Client: What surface of the target, group IIE phospholipase A2 from Colubroidea, does this minibinder cover?

Target: DRTPHVLVFASANLIQFGRIIEHLTGKHAFIYNGYGCYCGWGGSRQPVDATDWCCQAHDCCYQALSLRHCKPKVEKYFYSLGKDTVTCGGETECRRQTCECDKAAALCFRRSVFQDRFICYPNLLCQGPTPPCQDSYPLRKRR

Starting binder: EKFSPAQLKEALNELVRALLRIERLAAEGAITPEELERLMEEARQIQFEIIEKSRNTEEFLTTFLEVVEENGAEKFFNF

Here is the predicted structure of the unmutated complex.
Amino acid sequence: DRTPHVLVFASANLIQFGRIIEHLTGKHAFIYNGYGCYCGWGGSRQPVDATDWCCQAHDCCYQALSLRHCKPKVEKYFYSLGKDTVTCGGETECRRQTCECDKAAALCFRRSVFQDRFICYPNLLCQGPTPPCQDSYPLRKRR
Amino acid sequence: EKFSPAQLKEALNELVRALLRIERLAAEGAITPEELERLMEEARQIQFEIIEKSRNTEEFLTTFLEVVEENGAEKFFNF
Repeated sequence: DRTPHVLVFASANLIQFGRIIEHLTGKHAFIYNGYGCYCGWGGSRQPVDATDWCCQAHDCCYQALSLRHCKPKVEKYFYSLGKDTVTCGGETECRRQTCECDKAAALCFRRSVFQDRFICYPNLLCQGPTPPCQDSYPLRKRR
Repeated sequence: EKFSPAQLKEALNELVRALLRIERLAAEGAITPEELERLMEEARQIQFEIIEKSRNTEEFLTTFLEVVEENGAEKFFNF
């Protein structure tokens, strides 16, 4: 049975992401679990606000890494915490880029309004068309 | 004033079970919007209490993942 190994790796990723969120936003990371249509579980339909768009973008960031054969939910990366920043590292590009996805999401959370009414928001209430990831991200000149 | 480890685990079990119930009832379509909102508000109150009384992030995340695994709720908690 391979399920326990996946959960162990997922918990390591969640701890590192959670610490980055707390450092950059000052909020307990758990407040984002279940927020809106995209934070904390699979997402569809229109994000409900700016904070939810951060989670949609984070989902897309991980999807892009998965297409390049990274496994972002289990990538253990190195990071250091500065006064108002996070510096990402890691032994591989997959690990460093996973950290960059997490850092970008936490910075996005920091600059976005947080609305209590979207905490613990069921997907049933989500409406509108599902935005695609590819159209949301500009092509980089370097590959 | 802060949760003990046992109190944290019990509160997290209460929250996870509440969220699973909300998802199940919403998926079945057997719940009014009013009752759904009431259940969501109850879950939010549990979540706020956990956040307020949690001692540190690492203890919380470790306990939360144990509770999720014990309840078979992994697919709902991929944050």

Consultant: Its three helices and tail lie across the target's helical stretch from L7 to E22, the patch around F30 and I31, the loop at G40, and the segment from I119 to L125. The structures and binding effects are all computed, with no binder made or assayed.

Client: With the starting binder as the reference, what does F48W in helix 2 do?

Consultant: It leaves predicted binding about the same. Either ring rests against the target's I31 and I119. Binder I50 gains contact with target F30, but the larger aromatic brings no clear benefit, so F48 stays.

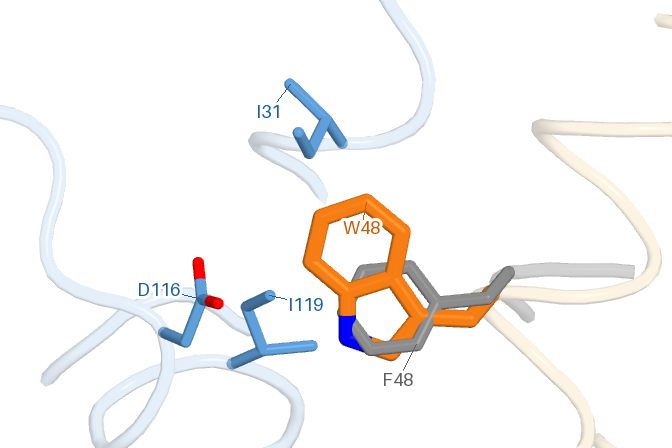
F48W beside target I31, D116 and I119, with the old side chain gray, the new one orange and target residues blue. These views use one predicted model apiece and draw its polar contacts as dashes; the text goes by what most predictions agree on, which may be fewer bonds.

Client: And L65I, in helix 3?

Consultant: The prediction is level, and leucine stays. Isoleucine, which branches nearer the backbone, keeps target S11 but loses L14. Elsewhere, binder E74 gains a salt bridge to target R2 and binder N78 a hydrogen bond to target K73, with no net advantage.

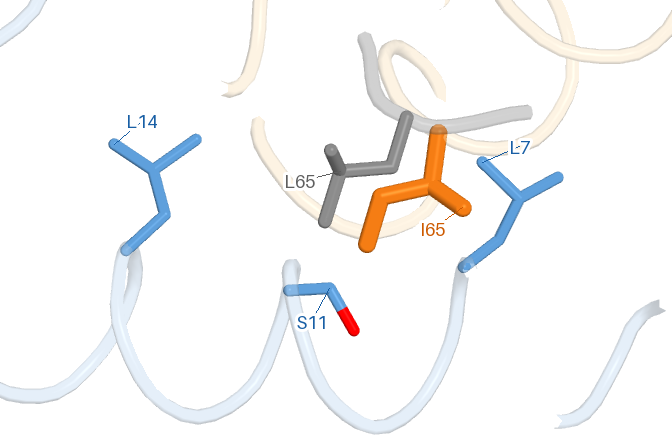
L65I with target L7, S11 and L14.

Client: What about F76Y in the tail loop?

Consultant: Predicted binding hardly moves. Phenylalanine only grazes the target's G40 and W41, whereas tyrosine settles against W41. That closer aromatic contact seems to add little, and the change is dropped.

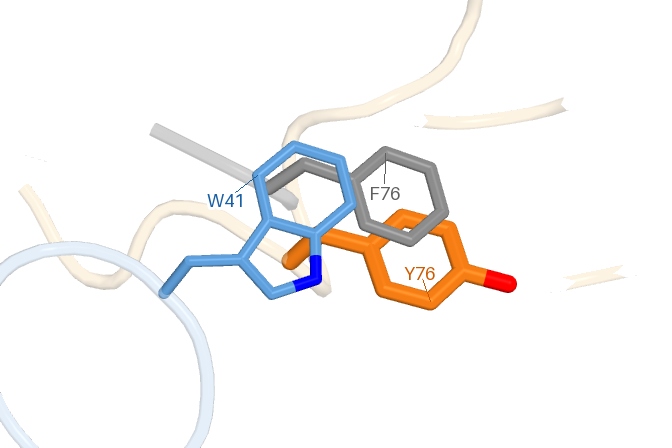
F76Y next to target W41.

Client: How does L15W in helix 1 fare?

Consultant: It comes out far ahead in the prediction and becomes the reference. Tryptophan meets target F30, as leucine does, and binder I50 now joins it there. The broad indole ring probably covers this hydrophobic patch more fully. The I50 contact alone is an unlikely explanation, since it also appears with F48W.

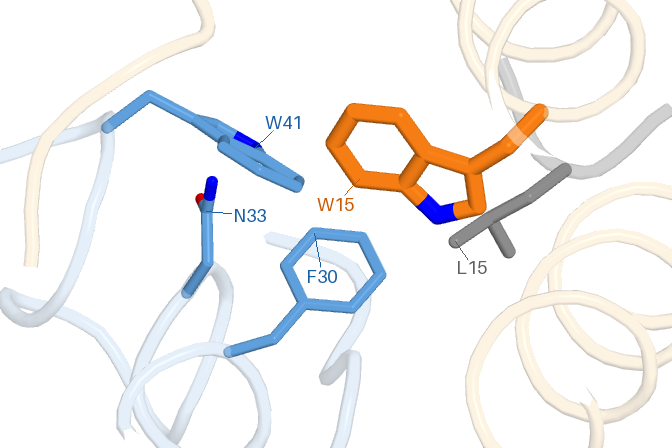
L15W with target F30, N33 and W41.

Client: What happens with A26L+T57L, in helices 1 and 3?

Consultant: The pair is predicted to boost binding, and both are carried forward. In the reference, A26 has no stable partner, while leucine reaches the target's P122, L124 and L125. L57 gives up threonine's hydrogen bond to target E22 but lies along G18, R19 and E22.

Binder L19 also picks up target C120 as binder M40 loses it, and binder E23 and R44 gain hydrogen bonds to the target backbone at N123 and D116, respectively. More buried nonpolar surface is a plausible cause, but this round cannot divide the credit between the changes.

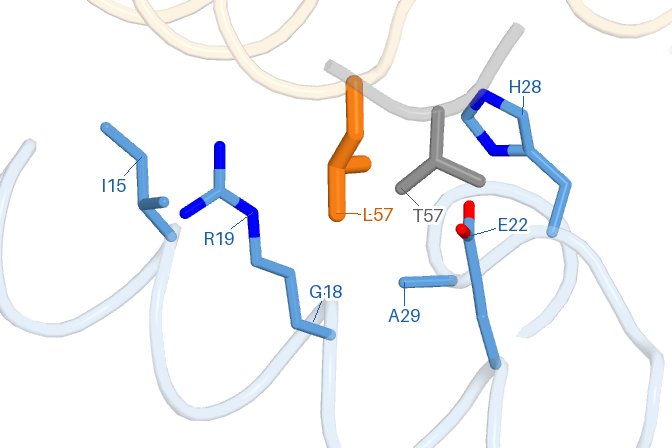
T57L among target I15, G18, R19, E22, H28 and A29.

Client: Does E58D in helix 3 matter?

Consultant: Not appreciably for predicted binding, so E58 remains. The shorter aspartate keeps the salt bridge to target R19 and loses contact with target I15, which suggests that this contact contributes little.

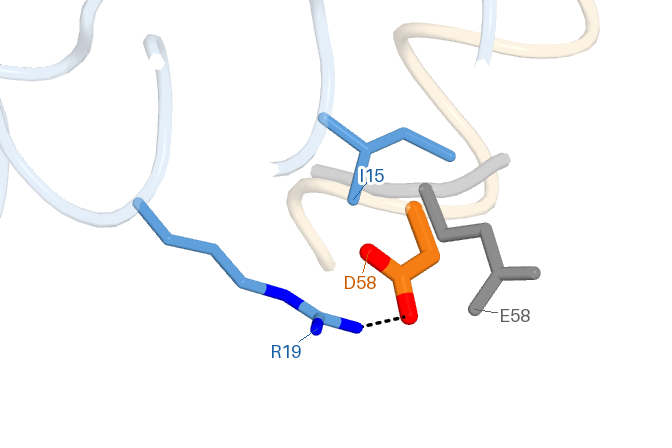
E58D near target I15 and R19.

Client: And reversing a charge in helix 2, with R44E?

Consultant: That is predicted to diminish binding, and the reference keeps R44. Arginine donates hydrogen bonds to the backbone of target D116, R117 and I119, and lies against R117, I119 and C120. Glutamate cannot donate those bonds, retains only the I119 contact, and puts a negative charge near D116. Both lost bonding and repulsion probably contribute.

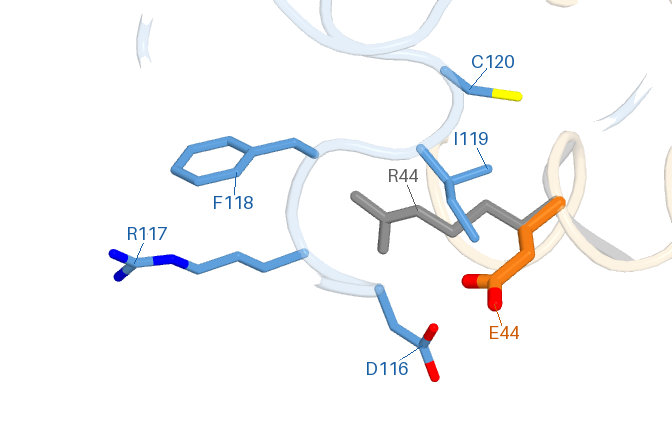
R44E with target D116, R117, F118, I119 and C120.

Client: What does E69W do in helix 3?

Consultant: It comes out even in the prediction and is set aside. Tryptophan keeps glutamate's contact with target L7 and adds R2, but extra coverage near the target's N-terminus appears to count for little.

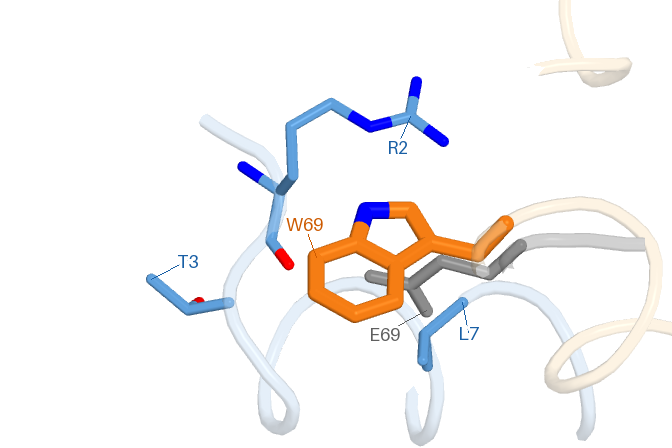
E69W beside target R2, T3 and L7.

Client: How about A27V in helix 1?

Consultant: Modelled binding is much the same, so alanine stays. Both side chains merely brush target L124. Binder N78 gains a hydrogen bond to target K73, while binder E23 loses its bond to the backbone of target N123.

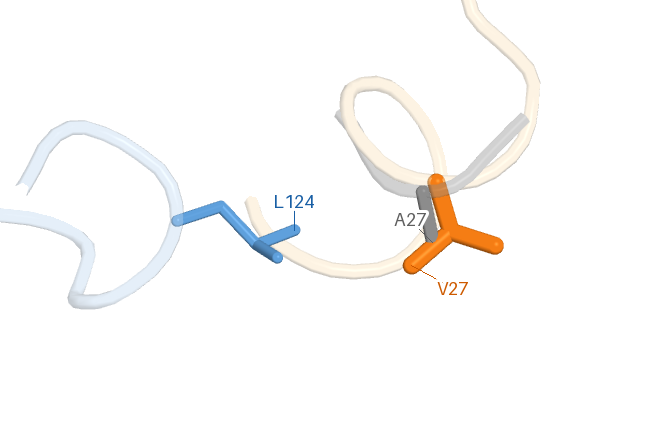
A27V next to target L124.

Client: And F79H, at the tip of the tail?

Consultant: The prediction shows no real difference, and F79 is retained. Phenylalanine skims the target's L14, F17 and H58, while the more polar histidine skims Y38, G40, W41, D59 and K73. Neither is firmly seated, which may explain the tolerance.

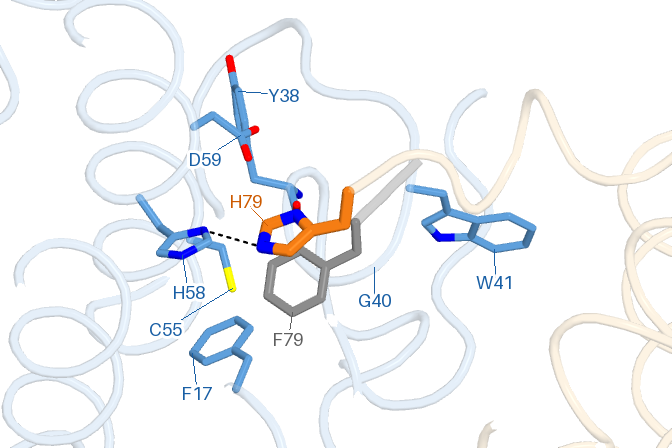
F79H among target F17, Y38, G40, W41, H58 and D59.

Client: What comes of E23D in helix 1?

Consultant: It ties with the reference in the prediction and is not kept. Glutamate touches target P122 and hydrogen-bonds to the N123 backbone, whereas aspartate only just reaches L124. Binder E58 also loses its salt bridge to target R19. The contacts do not explain why these losses cost so little.

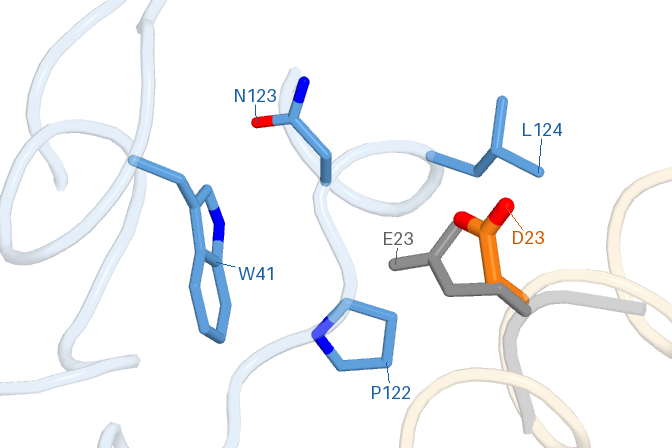
E23D with target W41, P122, N123 and L124.

Client: Does L36N in helix 2 shift anything?

Consultant: Predicted binding holds steady, and so does the reference. Leucine leans on target L125, while the polar asparagine makes only glancing contact with P122 and L125. This hydrophobic contact looks dispensable.

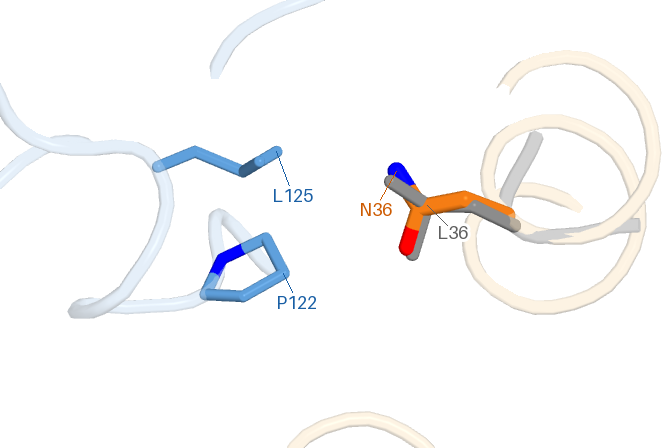
L36N near target P122 and L125.

Client: What about returning to helix 3 with L57R?

Consultant: It comes out level in the prediction, so L57 stays. Where leucine lies along target G18, R19 and E22, arginine forms a salt bridge with E22 but sits against the like-charged R19. Binder E58 loses its bridge to R19, and binder F60 and L65 lose target H28 and L14, respectively, while binder E23 gains contact with target N123. Gains and losses may cancel.

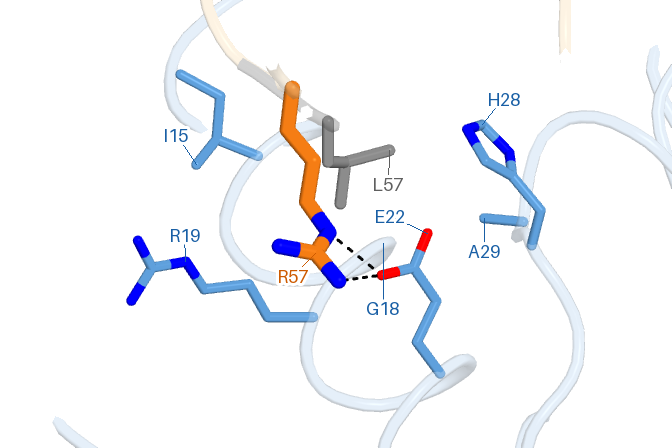
L57R among target I15, G18, R19, E22, H28 and A29.

Client: And L61F, a turn along that helix?

Consultant: This change comes out ahead in the prediction and joins the reference. Phenylalanine keeps leucine's contacts with target L14 and I15 and extends to A29, probably filling that nonpolar space better. Binder L57 also reaches target H28 and binder N78 bonds to target K73, although the salt bridge from binder E58 to target R19 is lost.

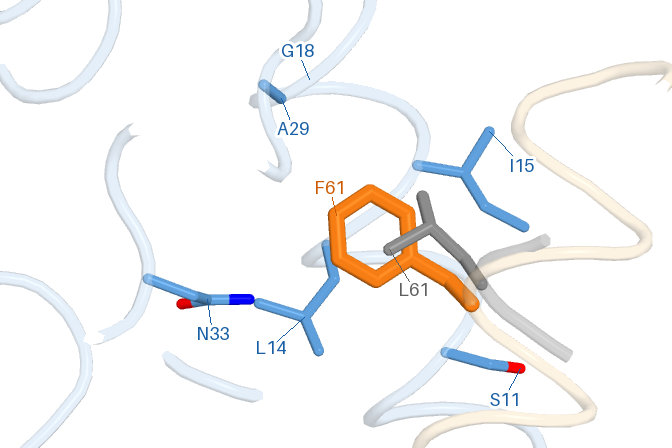
L61F with target S11, L14, I15, G18, A29 and N33.

Client: How does L36S in helix 2 compare?

Consultant: Binding is expected to be about the same, and leucine is kept. The small serine nearly loses touch with target L125, while binder P33 and M40 take up contact there. As with asparagine, the interface seems not to depend on this leucine.

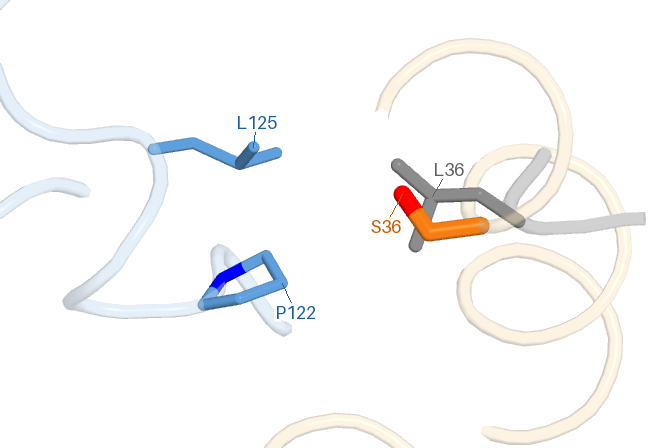
L36S beside target P122 and L125.

Client: What is the effect of F60L in helix 3?

Consultant: It is predicted to boost binding, giving a new reference. Phenylalanine touches target H28 and F30, whereas leucine keeps only F30, and binder L57 loses H28 too. However, binder F61 now meets target F30, binder W15 reaches target C120, and binder E23 rests against target N123. The smaller side chain may let the surrounding residues settle more closely.

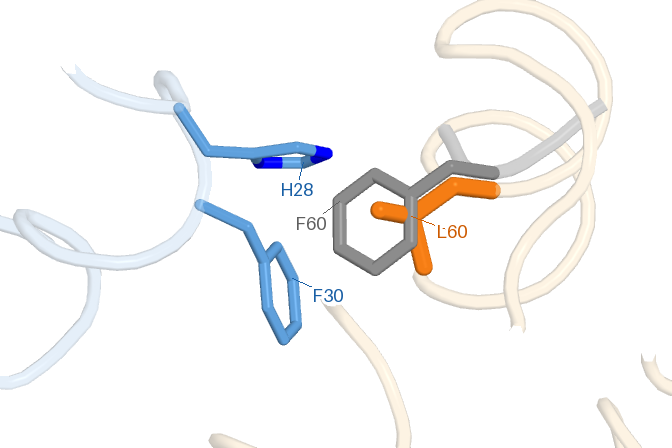
F60L with target H28 and F30.

Client: What does N78T do in the tail?

Consultant: It makes little difference to predicted binding, so N78 stays. Both residues form a backbone-to-backbone hydrogen bond with target G40, which needs no particular side chain. With threonine, the bond from the binder's backbone to target K73 is lost, apparently at little cost.

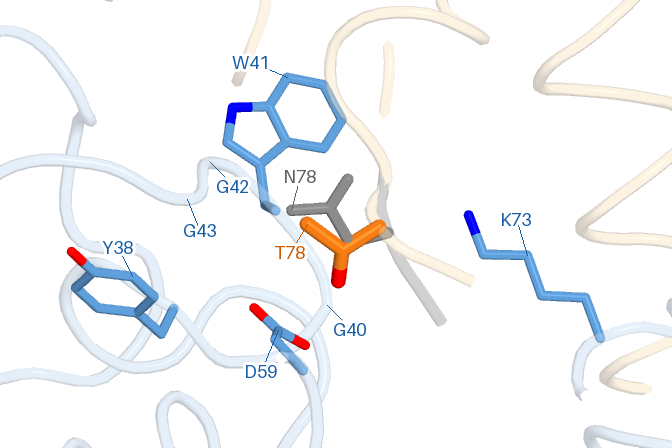
N78T near target Y38, G40, W41, G42, D59 and K73.

Client: And A27W+Q47Y, in helices 1 and 2?

Consultant: Together they come out behind in the prediction, and neither is kept. W27 rests on target L124, which alanine hardly reaches. Q47 touches target F30 and hydrogen-bonds to the backbone of F30 and N33. Tyrosine bonds to the I31 backbone instead and contacts F30, I31, I119 and C120.

Binder L57 gains target A29, but binder L12 loses target F30 and binder F48 loses target I31. The bulky tyrosine may disturb a well-fitted polar site and its neighbours, though the tryptophan could also be responsible.

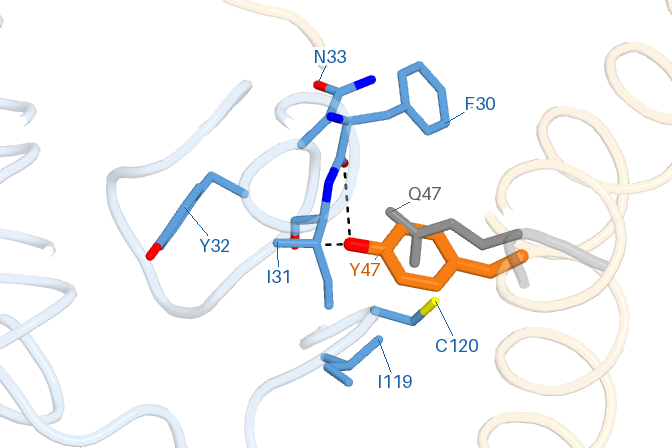
Q47Y among target F30, I31, Y32, N33, I119 and C120.

Client: Which design is best overall?

Consultant: The one carrying L15W+A26L+T57L+F60L+L61F, which comes out far ahead of the starting binder in the prediction and has a confidently modelled interface.

Final binder: EKFSPAQLKEALNEWVRALLRIERLLAEGAITPEELERLMEEARQIQFEIIEKSRNLEELFTTFLEVVEENGAEKFFNF

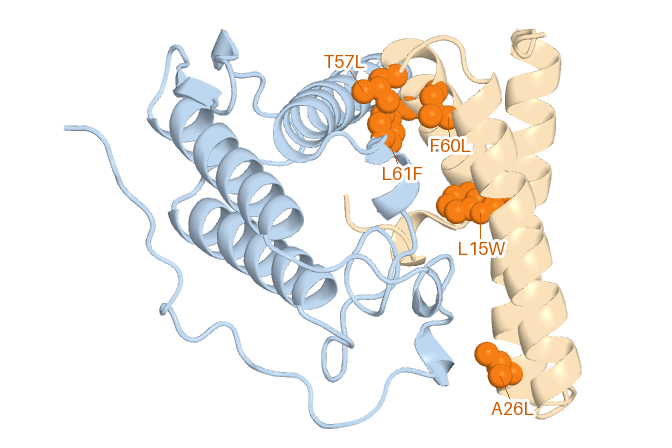
The whole final complex, with the target pale blue, the binder pale orange and the side chains that differ from the start as orange spheres.

Client: So what does this target want from a binder?

Consultant: The predictions favor a close, largely nonpolar fit around target F30, which binder L12, W15, Q47, I50, I51, L60, F61 and F64 surround. Tryptophan at binder position 15 gives the largest predicted gain. Size has to suit each site, since phenylalanine is preferred to leucine at 61, against target L14, I15 and A29, while the reverse holds at 60. Leucines at 26 and 57 are favored as a pair, the first on target P122, L124 and L125 and the second along target G18, R19 and E22.

Among polar residues, the predictions support arginine at binder position 44, donating hydrogen bonds to the target backbone at R117 and I119, and probably glutamine at 47, bonding to the backbone at F30 and N33. They argue against glutamate at 44, close to target D116, and against combining bulky aromatics at 27 and 47. The single changes at binder positions 23, 27, 36, 48, 58, 65 and 69 and in the tail leave predicted binding about the same, so an extra contact there is not in itself a reason to expect a gain.